Designing a minibinder against a bacterial WbqC-like protein

A tryptophan on a beta strand marks this site on the target, a bacterial WbqC-like family protein. Around it lie an arginine-bearing strand and loops with further aromatic and polar side chains. The structures and binding effects described here were all predicted by computation, and none was measured.

Target sequence: MKNRIVILQPSYLPWLGYFDQIAKTDIFVFYDDVLYTKNDWRNRNRIKSPQGAIWLTIPVSLPGRIRNQTLINQAVISDLSILKRHLKAIELNYKKALYFSDVYDLLSKIMMKKYLCLADLTIDLTMEISNYLQIKHVTFMRSSSLNIHDSYPTGRLIKLCKYFDADNYLTGASAKNYLDENSFGKSGIILNYQDYKHPIYHQLWGDFIPYLSVVDLLFNHGRNSLEILINE

Starting binder, 88 residues: MKFKNPSKLTPEMLADEEFLKKFLENGVEQLEKKGMSKEEARKKVEEFIRLVKEGKTTLDDVIDKDPNSPLVDIVWDFFMKYGLFNPV

Backbone model:
């Protein structure tokens, strides 16, 4: 019963709402062959420290392409030692969390691997976290593995929906600002916009900070995280 | 449609009166939570808005200098709160 799709760019250790979309769909397509956006969610996210939120940023290079025309799947990790530094920062800030060992082992398993392409790392992490959350009925796919093209952005999304025989497209609220809703309607595809209500949950280090990486939830709540993450 | 690159803060966004009002209110609130007086917070956010609208700075410039700047968090939290994060 595969009738709902999400098409979303791969991102580094995404926020709770990203996994809410994964949990609510039958097909999740990593949109890895669209333009790379500098200083965005692709290569960085936030964790919590005693001094507030801090950024973990993967340095990337955009080889062989003019800077403004590089696709997400073409971004290369320019300093692999950064992943050990991110693991160290994670350890320092989350070692007192109830589920530290479980989640640290989960992340280490992936982040200690030798990656060339940023998207390969971020997709592996997202899929492993989804598995840890026990999200089991989702089929993952990369748009780059499909021979589906359209110079009109909404047109391509519709073609991807049709390729998977999906009649329900779930997307973030910001898509209202640029999607051609009429074209989706004419194609028989129902648009659903996520209206994610960020939960309040136990965190280390003082007052609650929303919109952090999902790892903040995982370290503090472990396998109970999906329950908290899913917006009722 | 309205915002060509919604994950960035652009002069076009800040020219929209509704966006500008919400962005300023949210930014002042966030800086107050970090211990800044309301008057100082407003001045700081208004200065940032002015510099972006004049083309004298960008969010990328701020992030490149200091990714942990409170201005980065203001923009990030605002985009998340009002659903301006572009998933595609």
């Amino acid at each position: 019963m595969k009738n709902r799709i999400v098409i979303l760019q791969p991102s580094y250790l995404p926020w709770l709402g990203y996994f809410d979309q994964i949990a609510k769909t039958d097909i999740f397509v990593f949109y890895d062959d669209v333009l790379y956006t500098k200083n965005d969610w692709r290569n960085r996210n936030r964790i919590k420290s005693p001094q507030g939120a801090i950024w973990l940023t993967i340095p990337v290079s955009l080889p062989g392409r003019i800077r403004n025309q590089t696709l997400i799947n073409q971004a290369v990790i320019s300093d692999l030692s950064i992943l050990k530094r991110h693991l160290k920062a994670i350890e320092l800030n989350y070692k007192k969390a109830l589920y530290f060992s479980d989640v640290y082992d989960l992340l280490s398993k992936i982040m200690m691997k030798k990656y060339l392409c940023l998207a390969d790392l971020t997709i592996d992490l997202t899929m492993e976290i989804s598995n840890y959350l026990q999200i089991k009925h989702v089929t993952f796919m990369r748009s780059s593995s499909l021979n589906i093209h359209d110079s009109y952005p909404t047109g391509r999304l519709i073609k991807l929906c049709k390729y998977f025989d999906a009649d329900n497209y779930l997307t973030g609220a910001s898509a209202k600002n640029y999607l051609d809703e009429n074209s989706f309607g004419k194609s028989g595809i129902i648009l659903n916009y996520q209206d994610y209500k960020h939960p309040i949950y136990h965190q280390l280090w003082g007052d609650f900070i929303p919109y952090l990486s999902v790892v903040d939830l995982l370290f503090n709540h472990g396998r109970n995280s999906l329950e908290i993450l899913i917006n009722e | 449609m309205k915002f060509k690159n919604p994950s960035k803060l652009t002069p076009e966004m800040l020219a929209d009166e509704e966006f500008l009002k919400k962005f300023l209110e949210n930014g002042v609130e966030q800086l107050e939570k970090k211990g800044m007086s309301k008057e100082e917070a407003r001045k700081k956010v208004e200065e940032f808005i002015r510099l972006v609208k004049e083309g004298k700075t960008t969010l990328d410039d701020v992030i490149d200098k200091d990714p942990n700047s409170p201005l980065v968090d203001i923009v990030w939290d605002f985009f998340m709160k009002y659903g301006l994060f572009n998933p595609v």

The starting binder served as the initial working design, and each new design was made from, and compared with, the working design of the moment.

The first design was Asn68Glu + Trp76Gln. The binder's Asn68 had hydrogen-bonded to the backbone of target Trp55, and Trp76, in helix 5, had rested against target Trp41, Arg46 and Trp55. The pair shifted predicted binding sharply for the worse and was dropped. No reliable bound arrangement emerged. Losing a broad aromatic surface was a plausible cause, though the two substitutions were not separated.

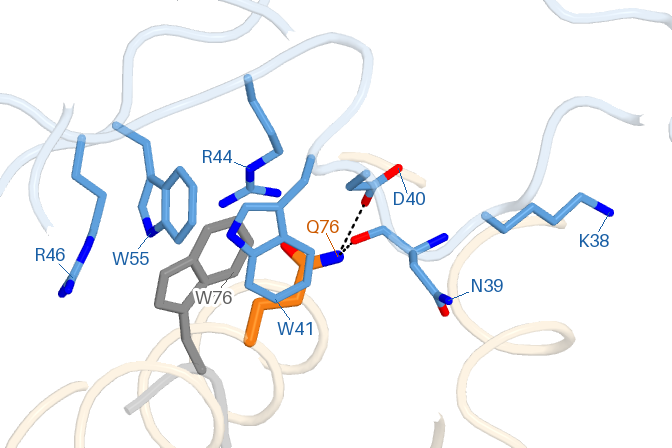
Trp76Gln, with the old side chain gray, the new one orange and target residues, including Trp41, Arg46 and Trp55, blue. Only one of the repeated predictions is pictured each time, with dashes for its possible hydrogen bonds; the description keeps to bonds found in a majority of the models.

In Lys2Ser + Asn86Asp, the original Lys2 had only grazed target Asn177, while the backbone of Asn86 had hydrogen-bonded to target Ser174. This variant was predicted to bind about as tightly as the working design and was not kept. Ser2 found no lasting partner and Asp86 merely brushed Ser174, suggesting that neither original contact contributed much.

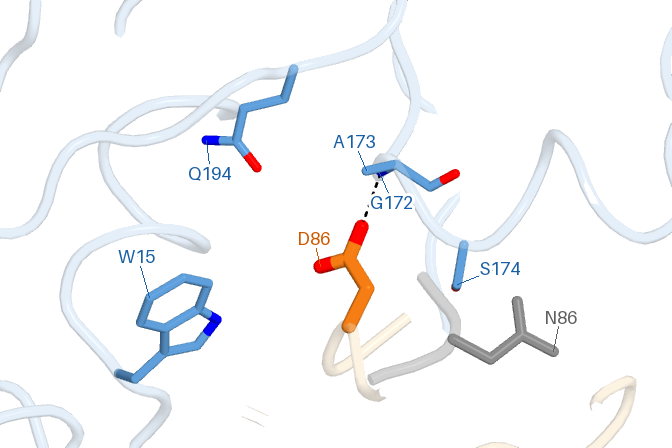
Asn86Asp near target Ala173, Ser174 and Gln194, with the old binder overlaid on the new pose.

Asp64Leu + Phe85Tyr altered helix 4 and the C-terminal loop. Asp64 had formed a salt bridge with target Lys38 and a hydrogen bond with Asn39; Phe85 had lain against target Trp41, its backbone bonded to Ser174. Carrying both, the binder was predicted to be stronger, and it became the working design. Leu64 made no lasting contact. Tyr85 kept the phenylalanine's contacts, added packing against target Trp15 and hydrogen-bonded to Gln194, as a ring with a hydroxyl can. The binder's Trp76 and Pro87 also gained hydrogen bonds, to target Tyr211 and Thr171 respectively. The contacts pointed toward the tyrosine, but it was never tested alone.

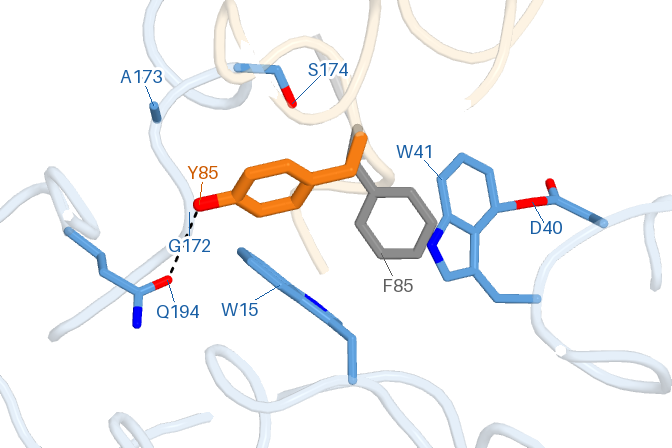
Phe85Tyr among target Trp15, Trp41, Ser174 and Gln194.

Ser7Trp + Met80Phe enlarged two side chains: Ser7 had sat against target Trp41, and Met80 among target Trp15, Trp41 and Tyr211. The calculations predicted weaker binding, and the pair was discarded. Trp7 only skimmed the surface, Phe80 lost touch with Trp41, and the bond from Pro87 to target Thr171 disappeared. Rigid rings may have fitted this aromatic cluster less well than a small serine and a flexible methionine.

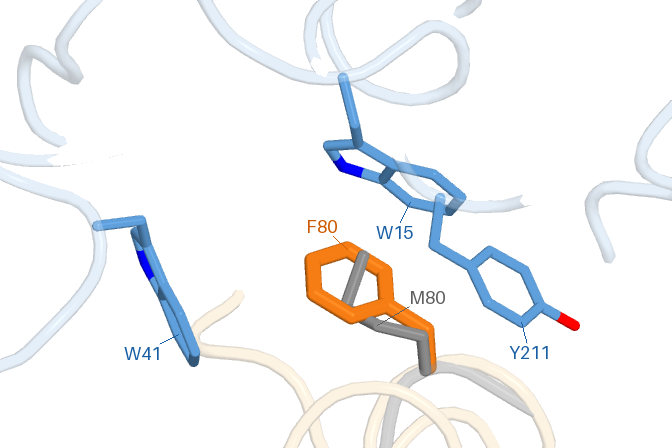
Met80Phe beside target Trp15, Trp41 and Tyr211.

In Pro6Ile + Gly83Leu, the proline had lightly touched target Ser174, and the glycine had shared a main-chain hydrogen bond with it. For predicted binding the combination was detrimental, and it was set aside. Ile6 had no stable contact and Leu83 lost the hydrogen bond. Despite some new packing nearby, the binder's Tyr85 and Pro87 lost their backbone bonds too. Glycine may permit a loop shape that leucine resists, although Pro6Ile could have contributed.

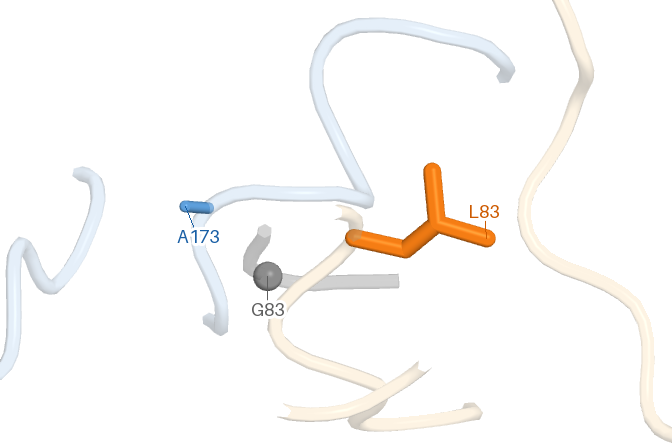
Gly83Leu near target Ala173.

Asp73Val replaced a helix 5 residue that had made a salt bridge with target Arg46 and a hydrogen bond with Trp55. Placed in the working design, it moved predicted binding far in the unfavorable direction and was rejected. The model gave no dependable pose. Valine can supply neither interaction and is a poor helix former, so the carboxylate was probably an anchor.

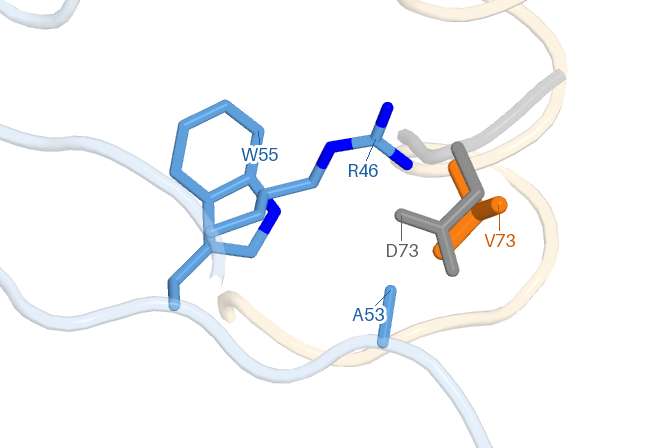
Asp73Val with target Arg46, Ala53 and Trp55.

Lys81Pro + Tyr85His changed a lysine that had leaned on target Tyr211 and the tyrosine that had engaged target Trp15, Trp41, Ser174 and Gln194. The variant was expected to bind less tightly than the working design and was abandoned. Pro81 still met Tyr211, but His85 left the tryptophans for target Ser174, Ala175 and Tyr178, and Pro87 lost its bond to target Thr171. Either the smaller, more polar ring or a proline in helix 5 could have unsettled the loop.

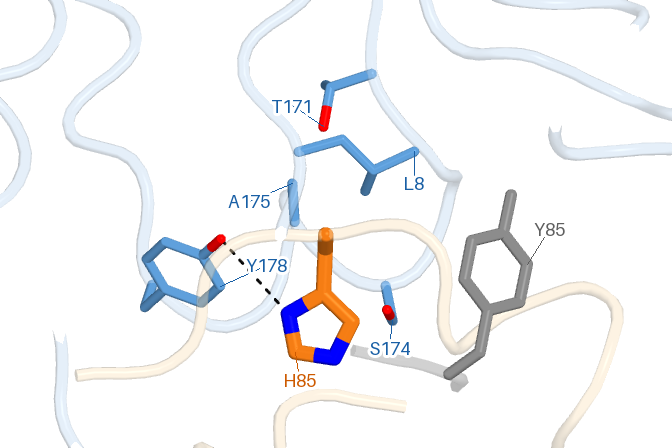
Tyr85His near target Ser174, Ala175 and Tyr178, with the old binder overlaid on the new pose.

Pro87Asp replaced a proline that had packed against target Ser174, Ala175 and Tyr178 while bonding through its backbone to Thr171. With it, the binder was predicted to be about as strong as before, so the proline stayed. Asp87 instead touched target Leu8 and made a main-chain bond with Gln9, while the binder's Asn86 reached target Arg42. The tail apparently traded one set of contacts for a comparable one.

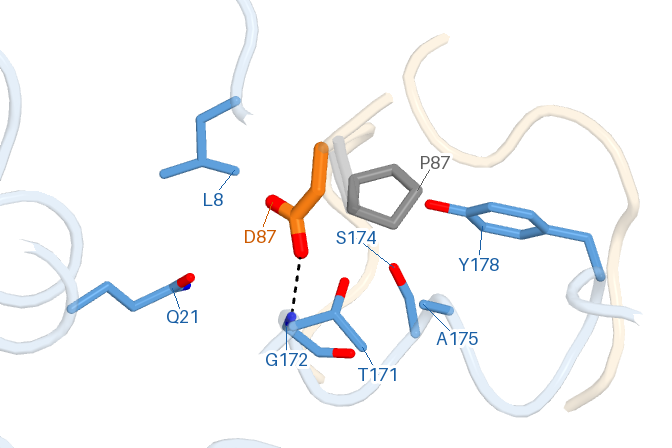
Pro87Asp with target Leu8, Thr171, Ser174, Ala175 and Tyr178.

Pro87Ala started from the same proline, with its bond to target Thr171 and its packing on the adjoining helix. This substitution was computed to strengthen binding and entered the working design. Ala87 kept that bond and nestled against target Gly172 and Ala175. The binder's Asn86 gained a hydrogen bond to target Arg42, and its Lys4 met target Tyr178. A methyl group probably let the tail settle without proline's rigidity or the displacement seen with aspartate.

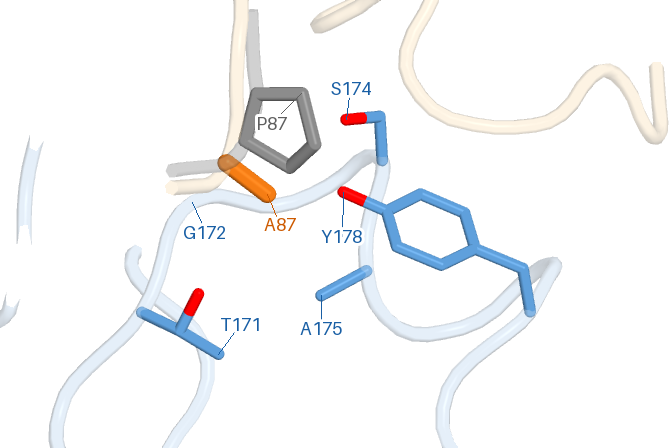
Pro87Ala beside target Thr171, Gly172 and Ala175.

In Asn68Gln + Trp76Val, Asn68 had touched target Ile54 and bonded to the Trp55 backbone; Trp76 had contacted target Trp41, Arg46 and Trp55 and bonded to the Tyr211 backbone. For modelled binding the pair was severely detrimental, and it was not adopted. Gln68 slid toward target Gly52 and Ala53. Val76 touched the same three side chains but lost the Tyr211 bond, and the binder's Asp77 lost its salt bridge to target Arg46. Valine seemed too small to stand in for an indole.

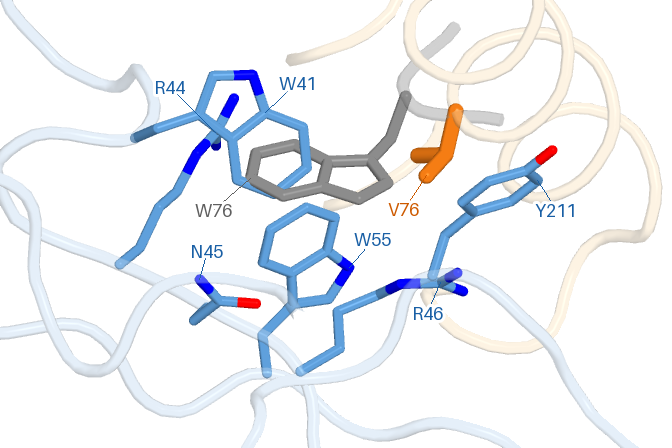
Trp76Val among target Trp41, Arg46, Trp55 and Tyr211.

Asn68Gln was then made alone, lengthening the amide that had contacted target Ile54 and the Trp55 backbone. It left predicted binding about where it was and was not retained. Gln68 preserved those contacts and added packing on Trp55, while the binder's Pro67 lost its bond to that residue. This tolerance implicated Trp76Val in the preceding collapse.

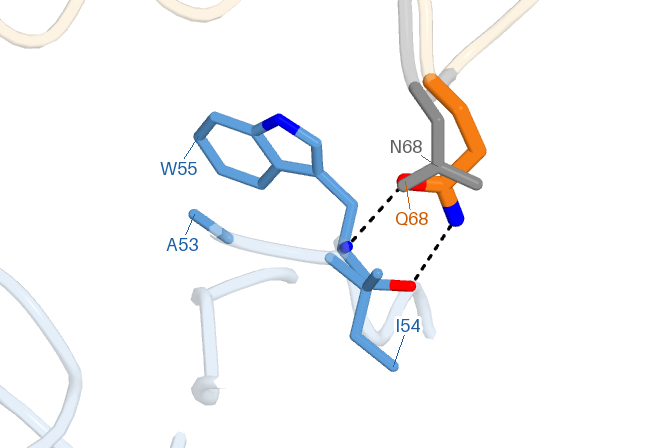
Asn68Gln alongside target Ala53, Ile54 and Trp55.

Leu64Glu + Asn68Gln combined that change at the binder's Asn68, still bonded to target Trp55, with replacement of a leucine that had no lasting partner. The variant was predicted to bind more tightly and became the working design. Glu64 restored the salt bridge to target Lys38 and the hydrogen bond to Asn39, while Gln68 bonded to and lay against Trp55. Since Asn68Gln alone had been neutral, the gain most likely came from the glutamate, a better match than leucine for this charged, polar loop.

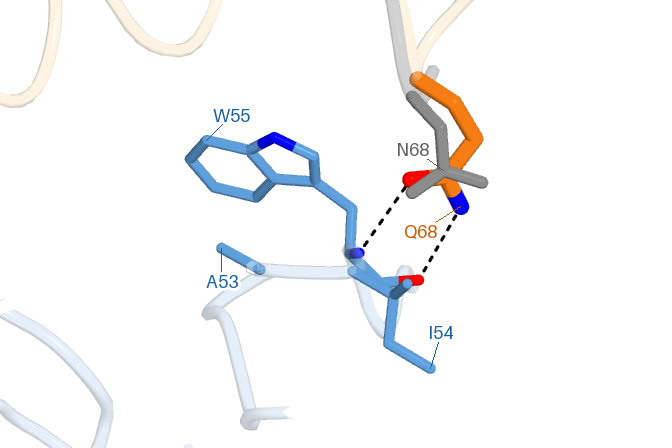
Asn68Gln, made together with Leu64Glu, beside target Ala53, Ile54 and Trp55.

In Ser7Gln + Pro67Lys, the serine had rested on target Trp41 and the proline had just brushed target Trp55. Carrying the pair, the binder was expected to be much the same in strength, and the working design stood. Gln7 grazed target Thr37, Asp40 and Trp41, and Lys67 reached target Thr57. These light contacts probably counted for little.

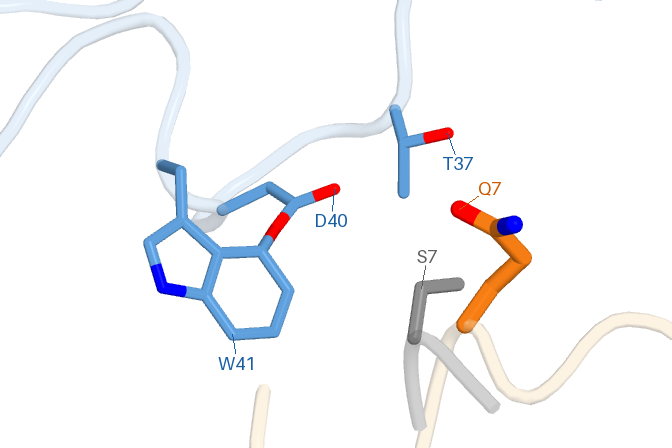
Ser7Gln near target Thr37, Asp40 and Trp41.

Asn26Ser changed a helix 2 residue with no persistent target contact. It was predicted to leave binding essentially unchanged and was passed over. Ser26 made no stable contact either, as expected away from the interface.

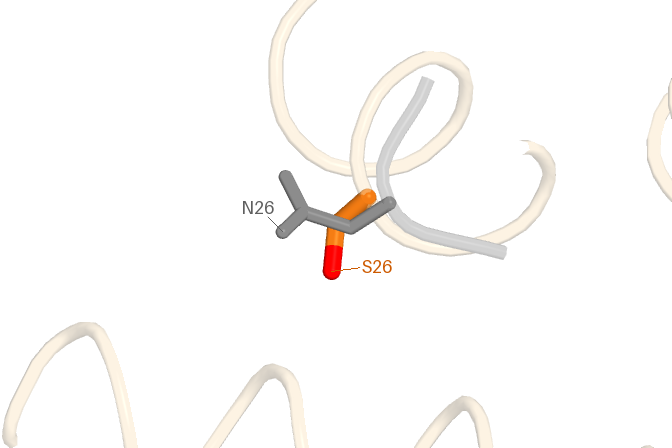
Asn26Ser, with no target residue close enough to be drawn.

Asp77Met + Lys81Ile altered the aspartate paired with target Arg46 and the lysine lying on target Tyr211. For predicted binding this was roughly neutral, and neither was kept. Met77 packed against target Pro210 and Tyr211, while Ile81 scarcely reached Tyr211. The new hydrophobic contact may have offset the lost salt bridge, with the binder's Asp73 still available to Arg46.

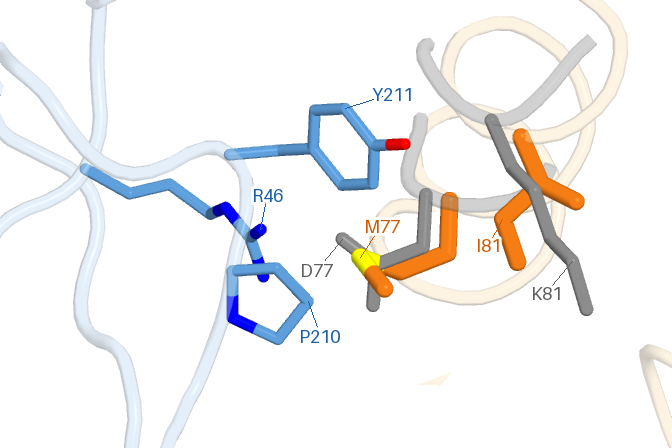
Asp77Met + Lys81Ile with target Arg46, Pro210 and Tyr211.

The best design overall was the one produced by Leu64Glu + Asn68Gln. It differed from the start by Asp64Glu + Asn68Gln + Phe85Tyr + Pro87Ala and was predicted to bind far better, with a confidently modelled interface.

Final sequence: MKFKNPSKLTPEMLADEEFLKKFLENGVEQLEKKGMSKEEARKKVEEFIRLVKEGKTTLDDVIEKDPQSPLVDIVWDFFMKYGLYNAV

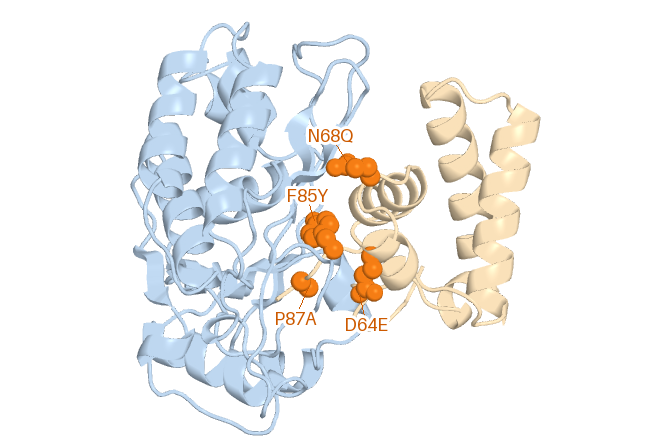
The final complex, target pale blue and binder pale orange, with side chains that differ from the start as orange spheres.

The predictions favor a binder built around helix 5, with a carboxylate at position 73 for target Arg46 and Trp55, and a tryptophan at 76 spanning target Trp41, Arg46 and Trp55. They also favor an acid at 64 for target Lys38 and Asn39, an amide at 68 for the target's Trp55 backbone, and alanine at 87 against target Gly172 and Ala175. On evidence from paired substitutions only, they prefer a flexible methionine at 80, glycine at 83 and a tyrosine at 85 reaching target Trp15, Trp41 and Gln194. Binder positions 2, 26, 67, 77 and 86 appeared tolerant of the changes tried. Above all, the predictions argue against removing the charge at 73 or shrinking the ring at 76, and more tentatively against bulk at 7, 80 or 83 and proline at 81.